The starting design was a 73-residue helical minibinder aimed at the sulfur carrier subunit of molybdopterin synthase from Synechococcus.

Target sequence: MTTATVRVLLFGRLREEHGWRERRVELPRPATTAAQLQEALGIHCPGLRWAVNQDFAPPDHLLQPDDELAFLPPITGG

Starting design: QKSKEKELYKILLRMAEIISKKTGKDEEEVREELEFVLRILLRSGGKSKEEIIREMIKVNGEPFIDFRELLKQ

Here is the predicted structure of the unmutated complex.
């Protein structure tokens, strides 16, 4: 069985804080939401928005293998 | 519509400039994020130019930029 992975994109200050722009990440479990993966990656950002496959998604969106998950911080925040 | 998208891209470049000046963030980084958001909004369809601009500002979390000034481009 192949391990389920998703492609994670960071924007704005998240790139500076974490040191990367794009990474393929294994899902920690089969039923992983966008917010759960965010927590597993140690990403903490007030006002964060999520996009899955170039469509805005809620934090409880269930990720599928090969999804593209983008973390979109407030552009003017901080 | 190509004309709407071309106009929106010009506005996007202006937004990136304004946001960069006000926040000190790198203009290229701001532009890249706005382009990503614009693609999402255009993909969903059915939004007016004004609605798209408003959503792009909303994604940044603080609508302090006067979008009417941007529309005059």
């Amino acid at each position: 069985m192949t391990t389920a992975t998703v492609r994670v994109l960071l924007f704005g200050r998240l790139r500076e804080e974490h040191g990367w722009r794009e990474r393929r990440v294994e899902l920690p479990r089969p039923a992983t939401t966008a917010a759960q993966l965010q927590e597993a990656l140690g990403i903490h950002c007030p006002g964060l928005r999520w996009a899955v496959n170039q469509d805005f998604a809620p934090p409880d969106h269930l990720l599928q293998p090969d999804d593209e998950l983008a973390f979109l911080p407030p552009i003017t925040g901080g | 519509q190509k004309s709407k998208e071309k106009e929106l891209y010009k506005i996007l470049l202006r937004m990136a400039e304004i946001i960069s000046k006000k926040t000190g963030k790198d203009e290229e980084e701001v532009r890249e994020e706005l382009e990503f958001v614009l693609r999402i909004l255009l993909r969903s369809g059915g939004k007016s130019k004004e609605e798209i601009i408003r959503e792009m500002i909303k994604v940044n979390g603080e609508p302090f930029i006067d979008f009417r000034e941007l529309l005059k481009q």

The binder's second helix lay across the target's strands, with Phe36 against target Leu9, Phe11, Gln54, Ala70 and Leu72. Binder Glu29 and Glu32 formed salt bridges with target Arg15 and Arg21, while all three helices met the target's tail around Ile75 and Thr76. All structures and binding outcomes here were computed, and none was measured.

Each trial mutated the template, meaning the best design so far. Residues belong to the binder unless marked as the target's.

## Trial 1: Position 36

With p.Phe36His, the design was predicted to bind worse. Histidine put a smaller, more polar ring on a largely hydrophobic patch, which may have weakened packing, but no reliable pose emerged to confirm this.

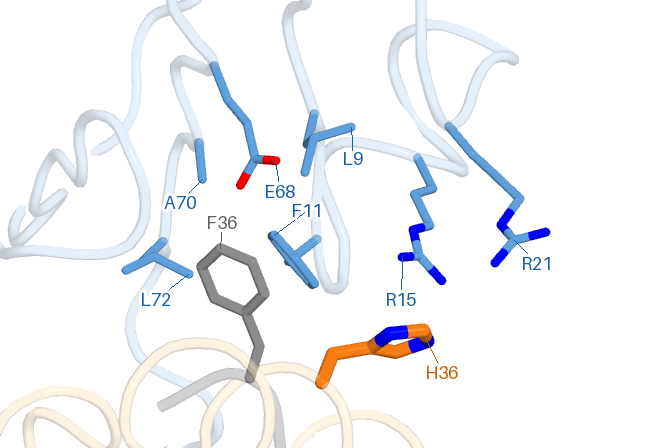
p.Phe36His near target Leu9, Phe11 and Leu72, with the old side chain gray, the new one orange and target residues blue. In every panel, a dashed line is a polar contact in that particular model; the text goes by what most predictions agree on, which may be fewer bonds.

## Trial 2: Positions 33, 39, 43 and 64

Together, p.Glu33Arg, p.Arg39Phe, p.Arg43Thr and p.Phe64Leu underperformed badly in silico. Glu33 had rested against target Phe11 and Ile75, and Arg43 had formed a salt bridge with target Asp55, which threonine cannot make. The variant's placement was uncertain, and no single mutation could be blamed.

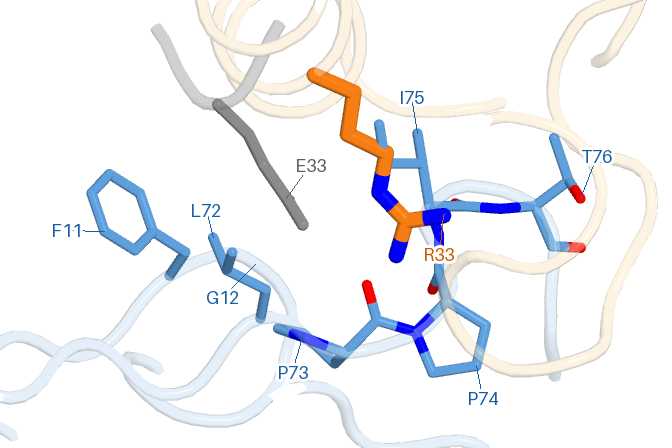
p.Glu33Arg, overlaid on the earlier design's pose, near target Phe11, Pro73 and Ile75.

## Trial 3: Positions 30, 33, 40 and 64

Predicted affinity decreased sharply with p.Val30Tyr, p.Glu33Val, p.Ile40Tyr and p.Phe64Leu. Val30 had touched target Ile75, and Ile40 had sat against target Gln54, Asp55 and Phe56. Bulky tyrosines might have crowded these sites, although the model gave no dependable arrangement to check.

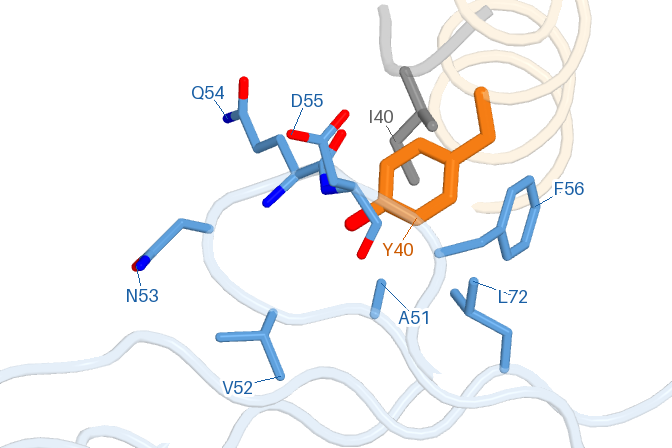
p.Ile40Tyr near target Gln54, Asp55 and Phe56.

## Trial 4: Positions 23, 36, 39 and 40

The combination of p.Thr23Ile, p.Phe36Trp, p.Arg39Glu and p.Ile40Val came out far behind in the prediction. It enlarged the ring at 36 and shortened the side chain at 40, reshaping neighboring contacts on the second helix. Without a trustworthy pose, the cause stayed unresolved.

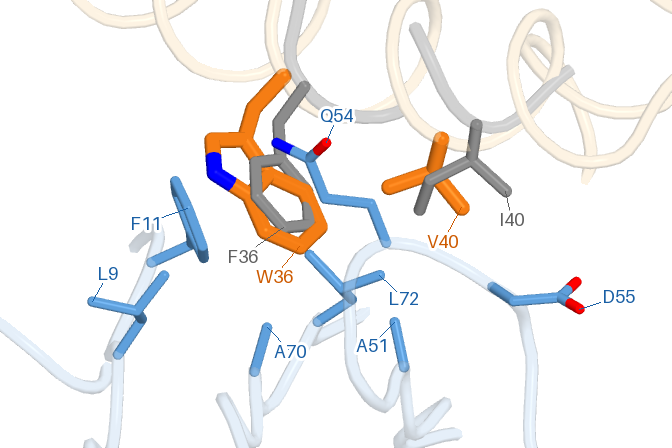
p.Phe36Trp and p.Ile40Val near target Phe11, Gln54 and Leu72.

## Trial 5: Position 36

On its own, p.Phe36Met was expected to reduce affinity. Methionine is hydrophobic but flexible, so a flat ring may have suited target Phe11 and its neighbors better. The new contacts could not be modelled with confidence.

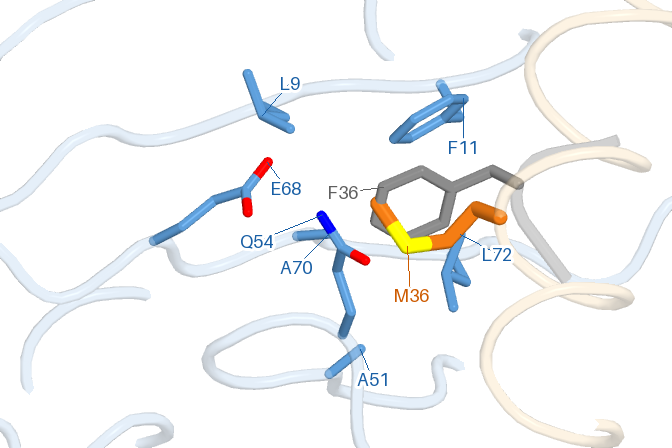
p.Phe36Met near target Leu9, Phe11 and Leu72.

## Trial 6: Position 33

The design carrying p.Glu33Gln was predicted to bind far better and became the template. Glutamine kept the contacts with target Phe11 and Ile75, added packing against target Leu72 and Pro73, and hydrogen-bonded to the backbone of that proline. Elsewhere, Asn60 stopped packing against target Ile75.

The chemistry offered a likely explanation. Glutamate is costly to bury among hydrophobic groups and cannot normally donate a hydrogen bond. Glutamine has nearly the same shape, no charge, and an amide that can donate to a backbone carbonyl.

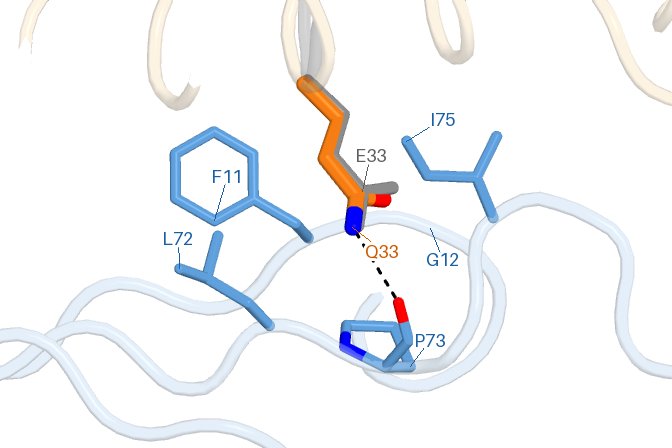
p.Glu33Gln near target Phe11, Leu72, Pro73 and Ile75.

## Trial 7: Positions 19, 25, 60 and 62

A variant with p.Ile19Leu, p.Lys25Tyr, p.Asn60Ala and p.Glu62Asn outperformed the template in silico, and all four mutations were carried forward. Tyr25 traded lysine's hydrogen bond to the backbone of target Gly77 for one to that of target Thr76, and packed against target Ile75 and Thr76. Ala60, through its own backbone, and Asn62 both hydrogen-bonded to the backbone of target Ile75, where their predecessors in the template had not. Leu19 kept contact with that isoleucine but not with target Thr76.

A closer grip on the tail probably helped, though the credit belonged to the set.

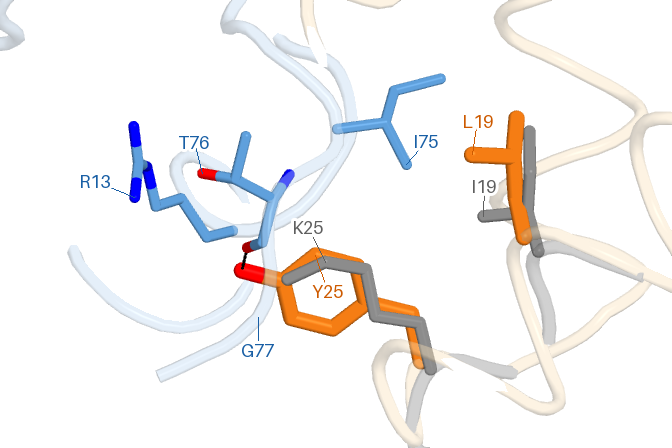
p.Lys25Tyr and p.Ile19Leu near target Arg13, Ile75, Thr76 and Gly77.

## Trial 8: Positions 1, 4, 6 and 44

Predicted affinity increased with p.Gln1Ser, p.Lys4Met, p.Lys6Arg and p.Ser44Gln, making this the new template. The first three positions made no lasting contact with the target before or after. Gln44, longer than serine, reached target Asp55 and formed a hydrogen bond, a plausible contributor that was not tested alone.

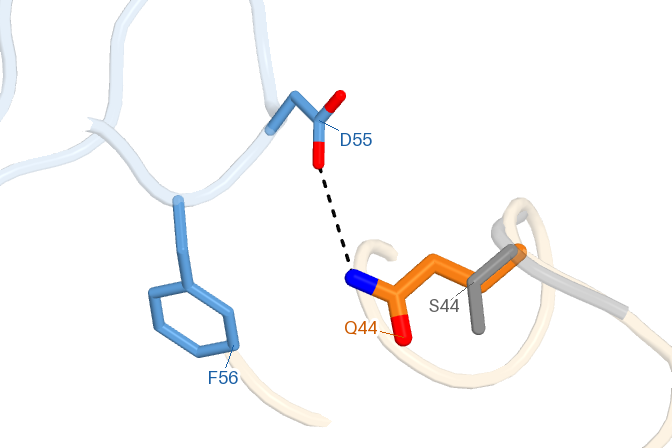
p.Ser44Gln near target Asp55 and Phe56.

## Trial 9: Positions 19, 29, 59 and 63

Combining p.Leu19Ile, p.Glu29Gln, p.Val59Ile and p.Pro63Asn was expected to reduce affinity. The isoleucines kept their predecessors' partners, target Ile75 for position 19 and target Arg49 and Phe56 for 59. Gln29, however, replaced salt bridges to target Arg15 and Arg21 with a hydrogen bond to the former. Losing a charge beside those arginines may have mattered, as may the contacts with the tail that Thr23 and Leu34 gave up.

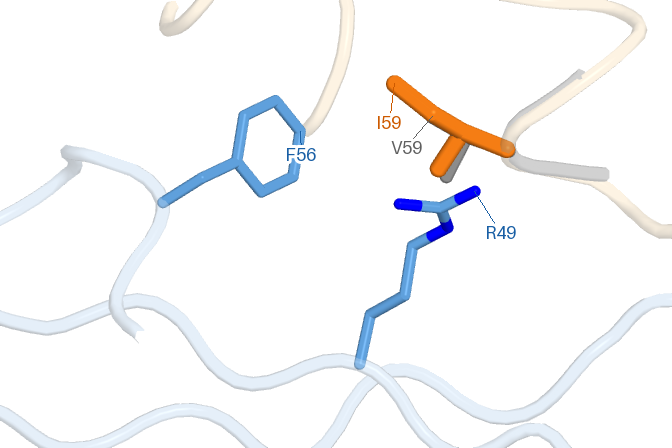
p.Val59Ile near target Arg49 and Phe56.

## Trial 10: Position 40

The single mutation p.Ile40Gln left the design far behind in the prediction. Isoleucine had packed against target Gln54 and Phe56, whereas glutamine kept only the first contact. A polar amide was probably a poor replacement for a hydrophobic side chain beside the aromatic ring.

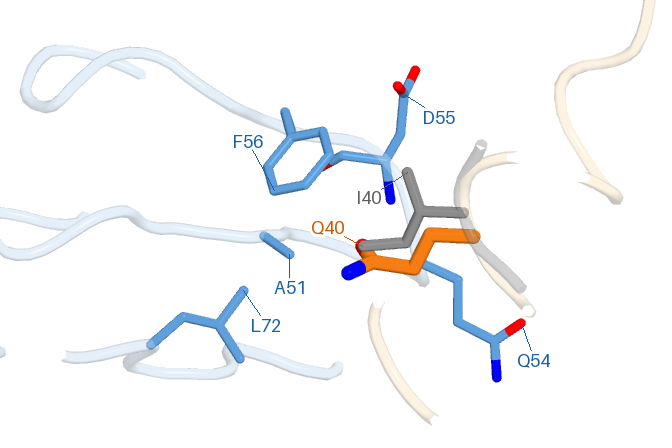
p.Ile40Gln near target Gln54, Phe56 and Leu72.

## Trial 11: Positions 36, 37, 51 and 58

Predicted affinity held about level with p.Phe36His, p.Val37Thr, p.Glu51Gln and p.Lys58Glu, so the template stayed. His36 kept target Phe11, Ala70 and Leu72 but lost target Leu9 and Gln54, and Thr37 only grazed the target Leu72 that valine had packed against. Positions 51 and 58 made little or no contact.

These contacts did not explain why histidine was tolerated here, unlike in trial 1. The improved template or the accompanying mutations may have compensated.

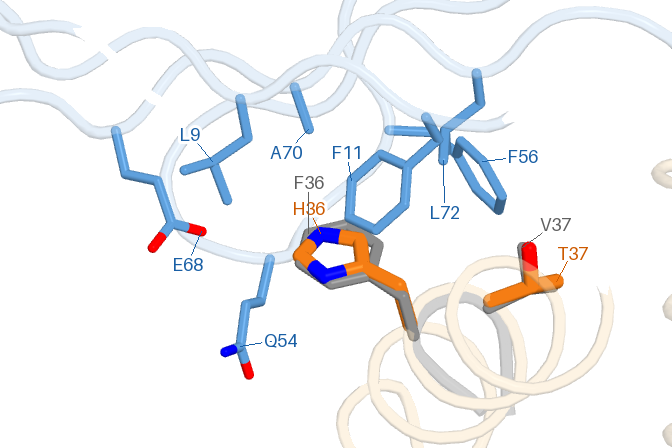
p.Phe36His and p.Val37Thr near target Phe11, Ala70 and Leu72.

## Trial 12: Position 10

The mutation p.Lys10Arg made little difference in silico and was not kept. It preserved a positive charge on the first helix, where neither side chain engaged the target.

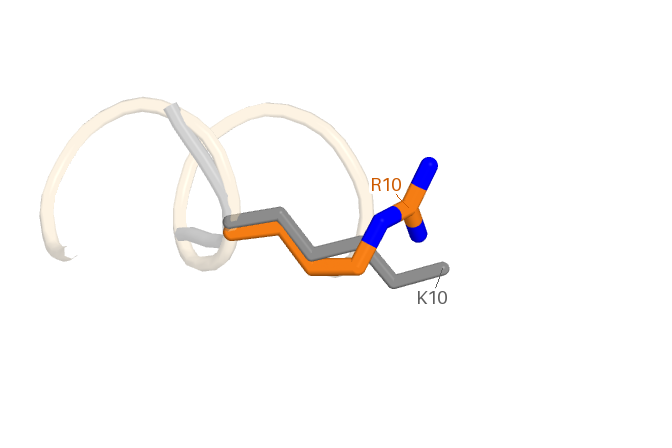
p.Lys10Arg, with no target residue close enough to draw.

## Trial 13: Position 58

With p.Lys58Trp, the design was predicted to bind worse. Tryptophan packed against target Arg49, which lysine had only brushed. The contacts did not explain the decline, but they showed that extra packing need not improve a prediction.

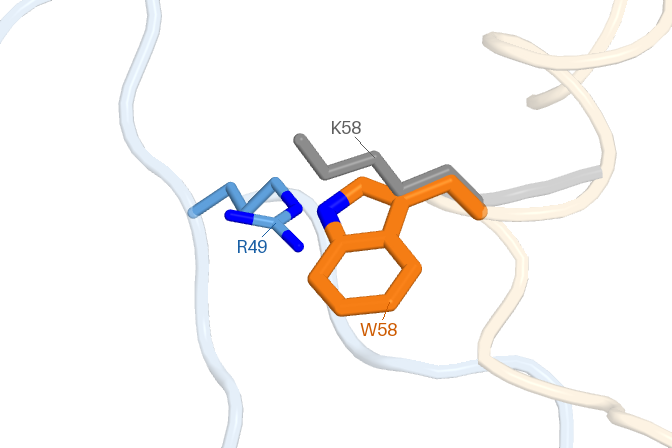
p.Lys58Trp near target Arg49.

## Trial 14: Positions 19, 41, 58 and 63

The set p.Leu19Glu, p.Leu41Ala, p.Lys58Glu and p.Pro63Val underperformed by a wide margin in silico. Glu19 lost leucine's packing against target Ile75, Tyr25 let go of target Thr76, and Thr23 left target Gly77. Ala41 and Val63 shed faint contacts. Glu58 gained a salt bridge with target Arg49, which apparently could not offset the other changes. A charge beside the hydrophobic tail was a likely, though unisolated, cause.

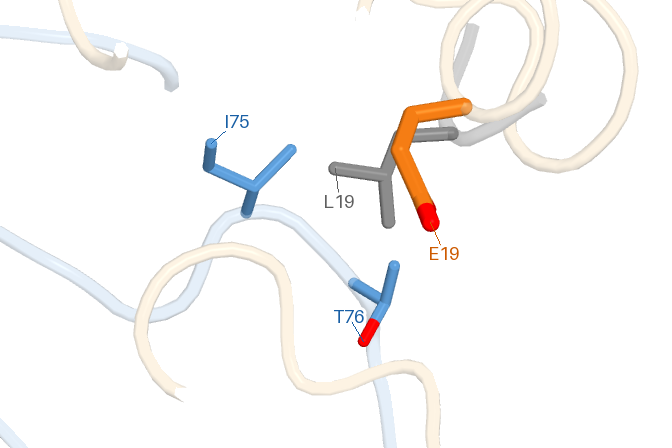
p.Leu19Glu near target Ile75 and Thr76.

## Trial 15: Position 44

After p.Gln44Lys, predicted affinity was essentially unchanged, and the template stood. A salt bridge replaced the hydrogen bond to target Asp55, suggesting that either long polar side chain could serve.

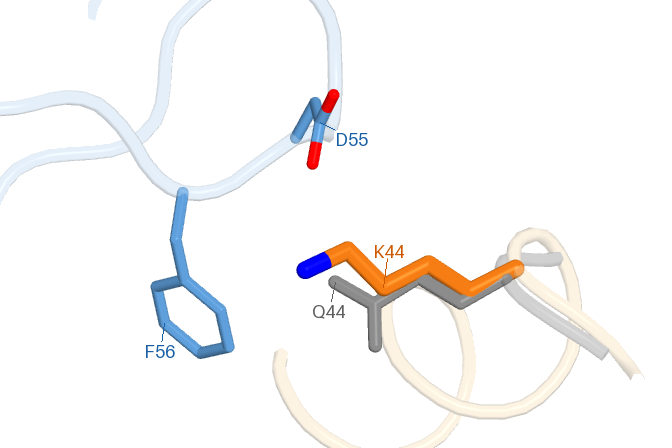
p.Gln44Lys near target Asp55 and Phe56.

## Trial 16: Position 43

The p.Arg43Glu variant came out about even in the prediction and was not adopted. Arginine had packed against target Gln54 and hydrogen-bonded to its backbone, while glutamate made no stable contact. Those interactions apparently contributed little.

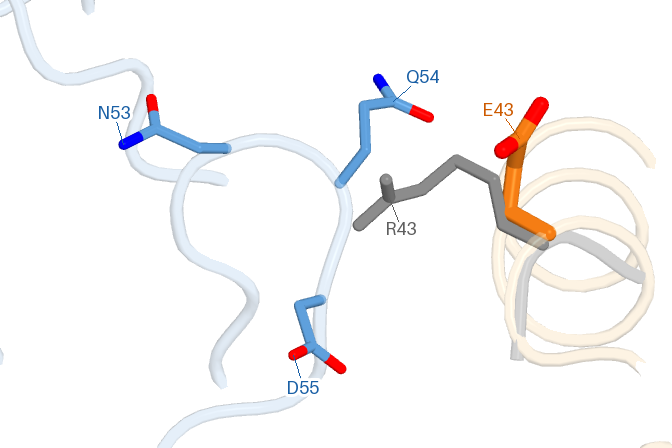
p.Arg43Glu near target Asn53, Gln54 and Asp55.

## What the target wanted

The best design came from trial 8 and carried the mutations of trials 6, 7 and 8. It was predicted to bind far better than the start, with a confidently modelled interface.

Final design: SKSMERELYKILLRMAEILSKKTGYDEEEVREQLEFVLRILLRQGGKSKEEIIREMIKVAGNPFIDFRELLKQ

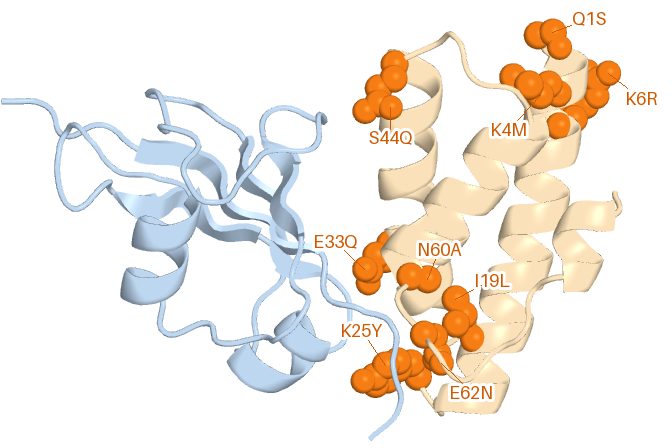
The final complex, with the target pale blue, the binder pale orange and side chains that differ from the start as orange spheres.

The predictions most clearly favored a neutral hydrogen-bond donor at 33, reaching the backbone of target Pro73, and a hydrophobic isoleucine at 40 against target Phe56. Phenylalanine was the safest choice at 36, although histidine passed in one combination.

Evidence from grouped mutations favored enclosing the target's tail, with Leu19 and Tyr25 joining Val30 and Leu34 around target Ile75, and positions 60 and 62 hydrogen-bonding to its backbone. It also supported an acid at 29, alongside Glu32, facing target Arg15 and Arg21, and a long polar residue at 44 for target Asp55.

The predictions argued against glutamate at 33, glutamine at 40, methionine at 36, tryptophan at 58 and, less certainly, a charge at 19.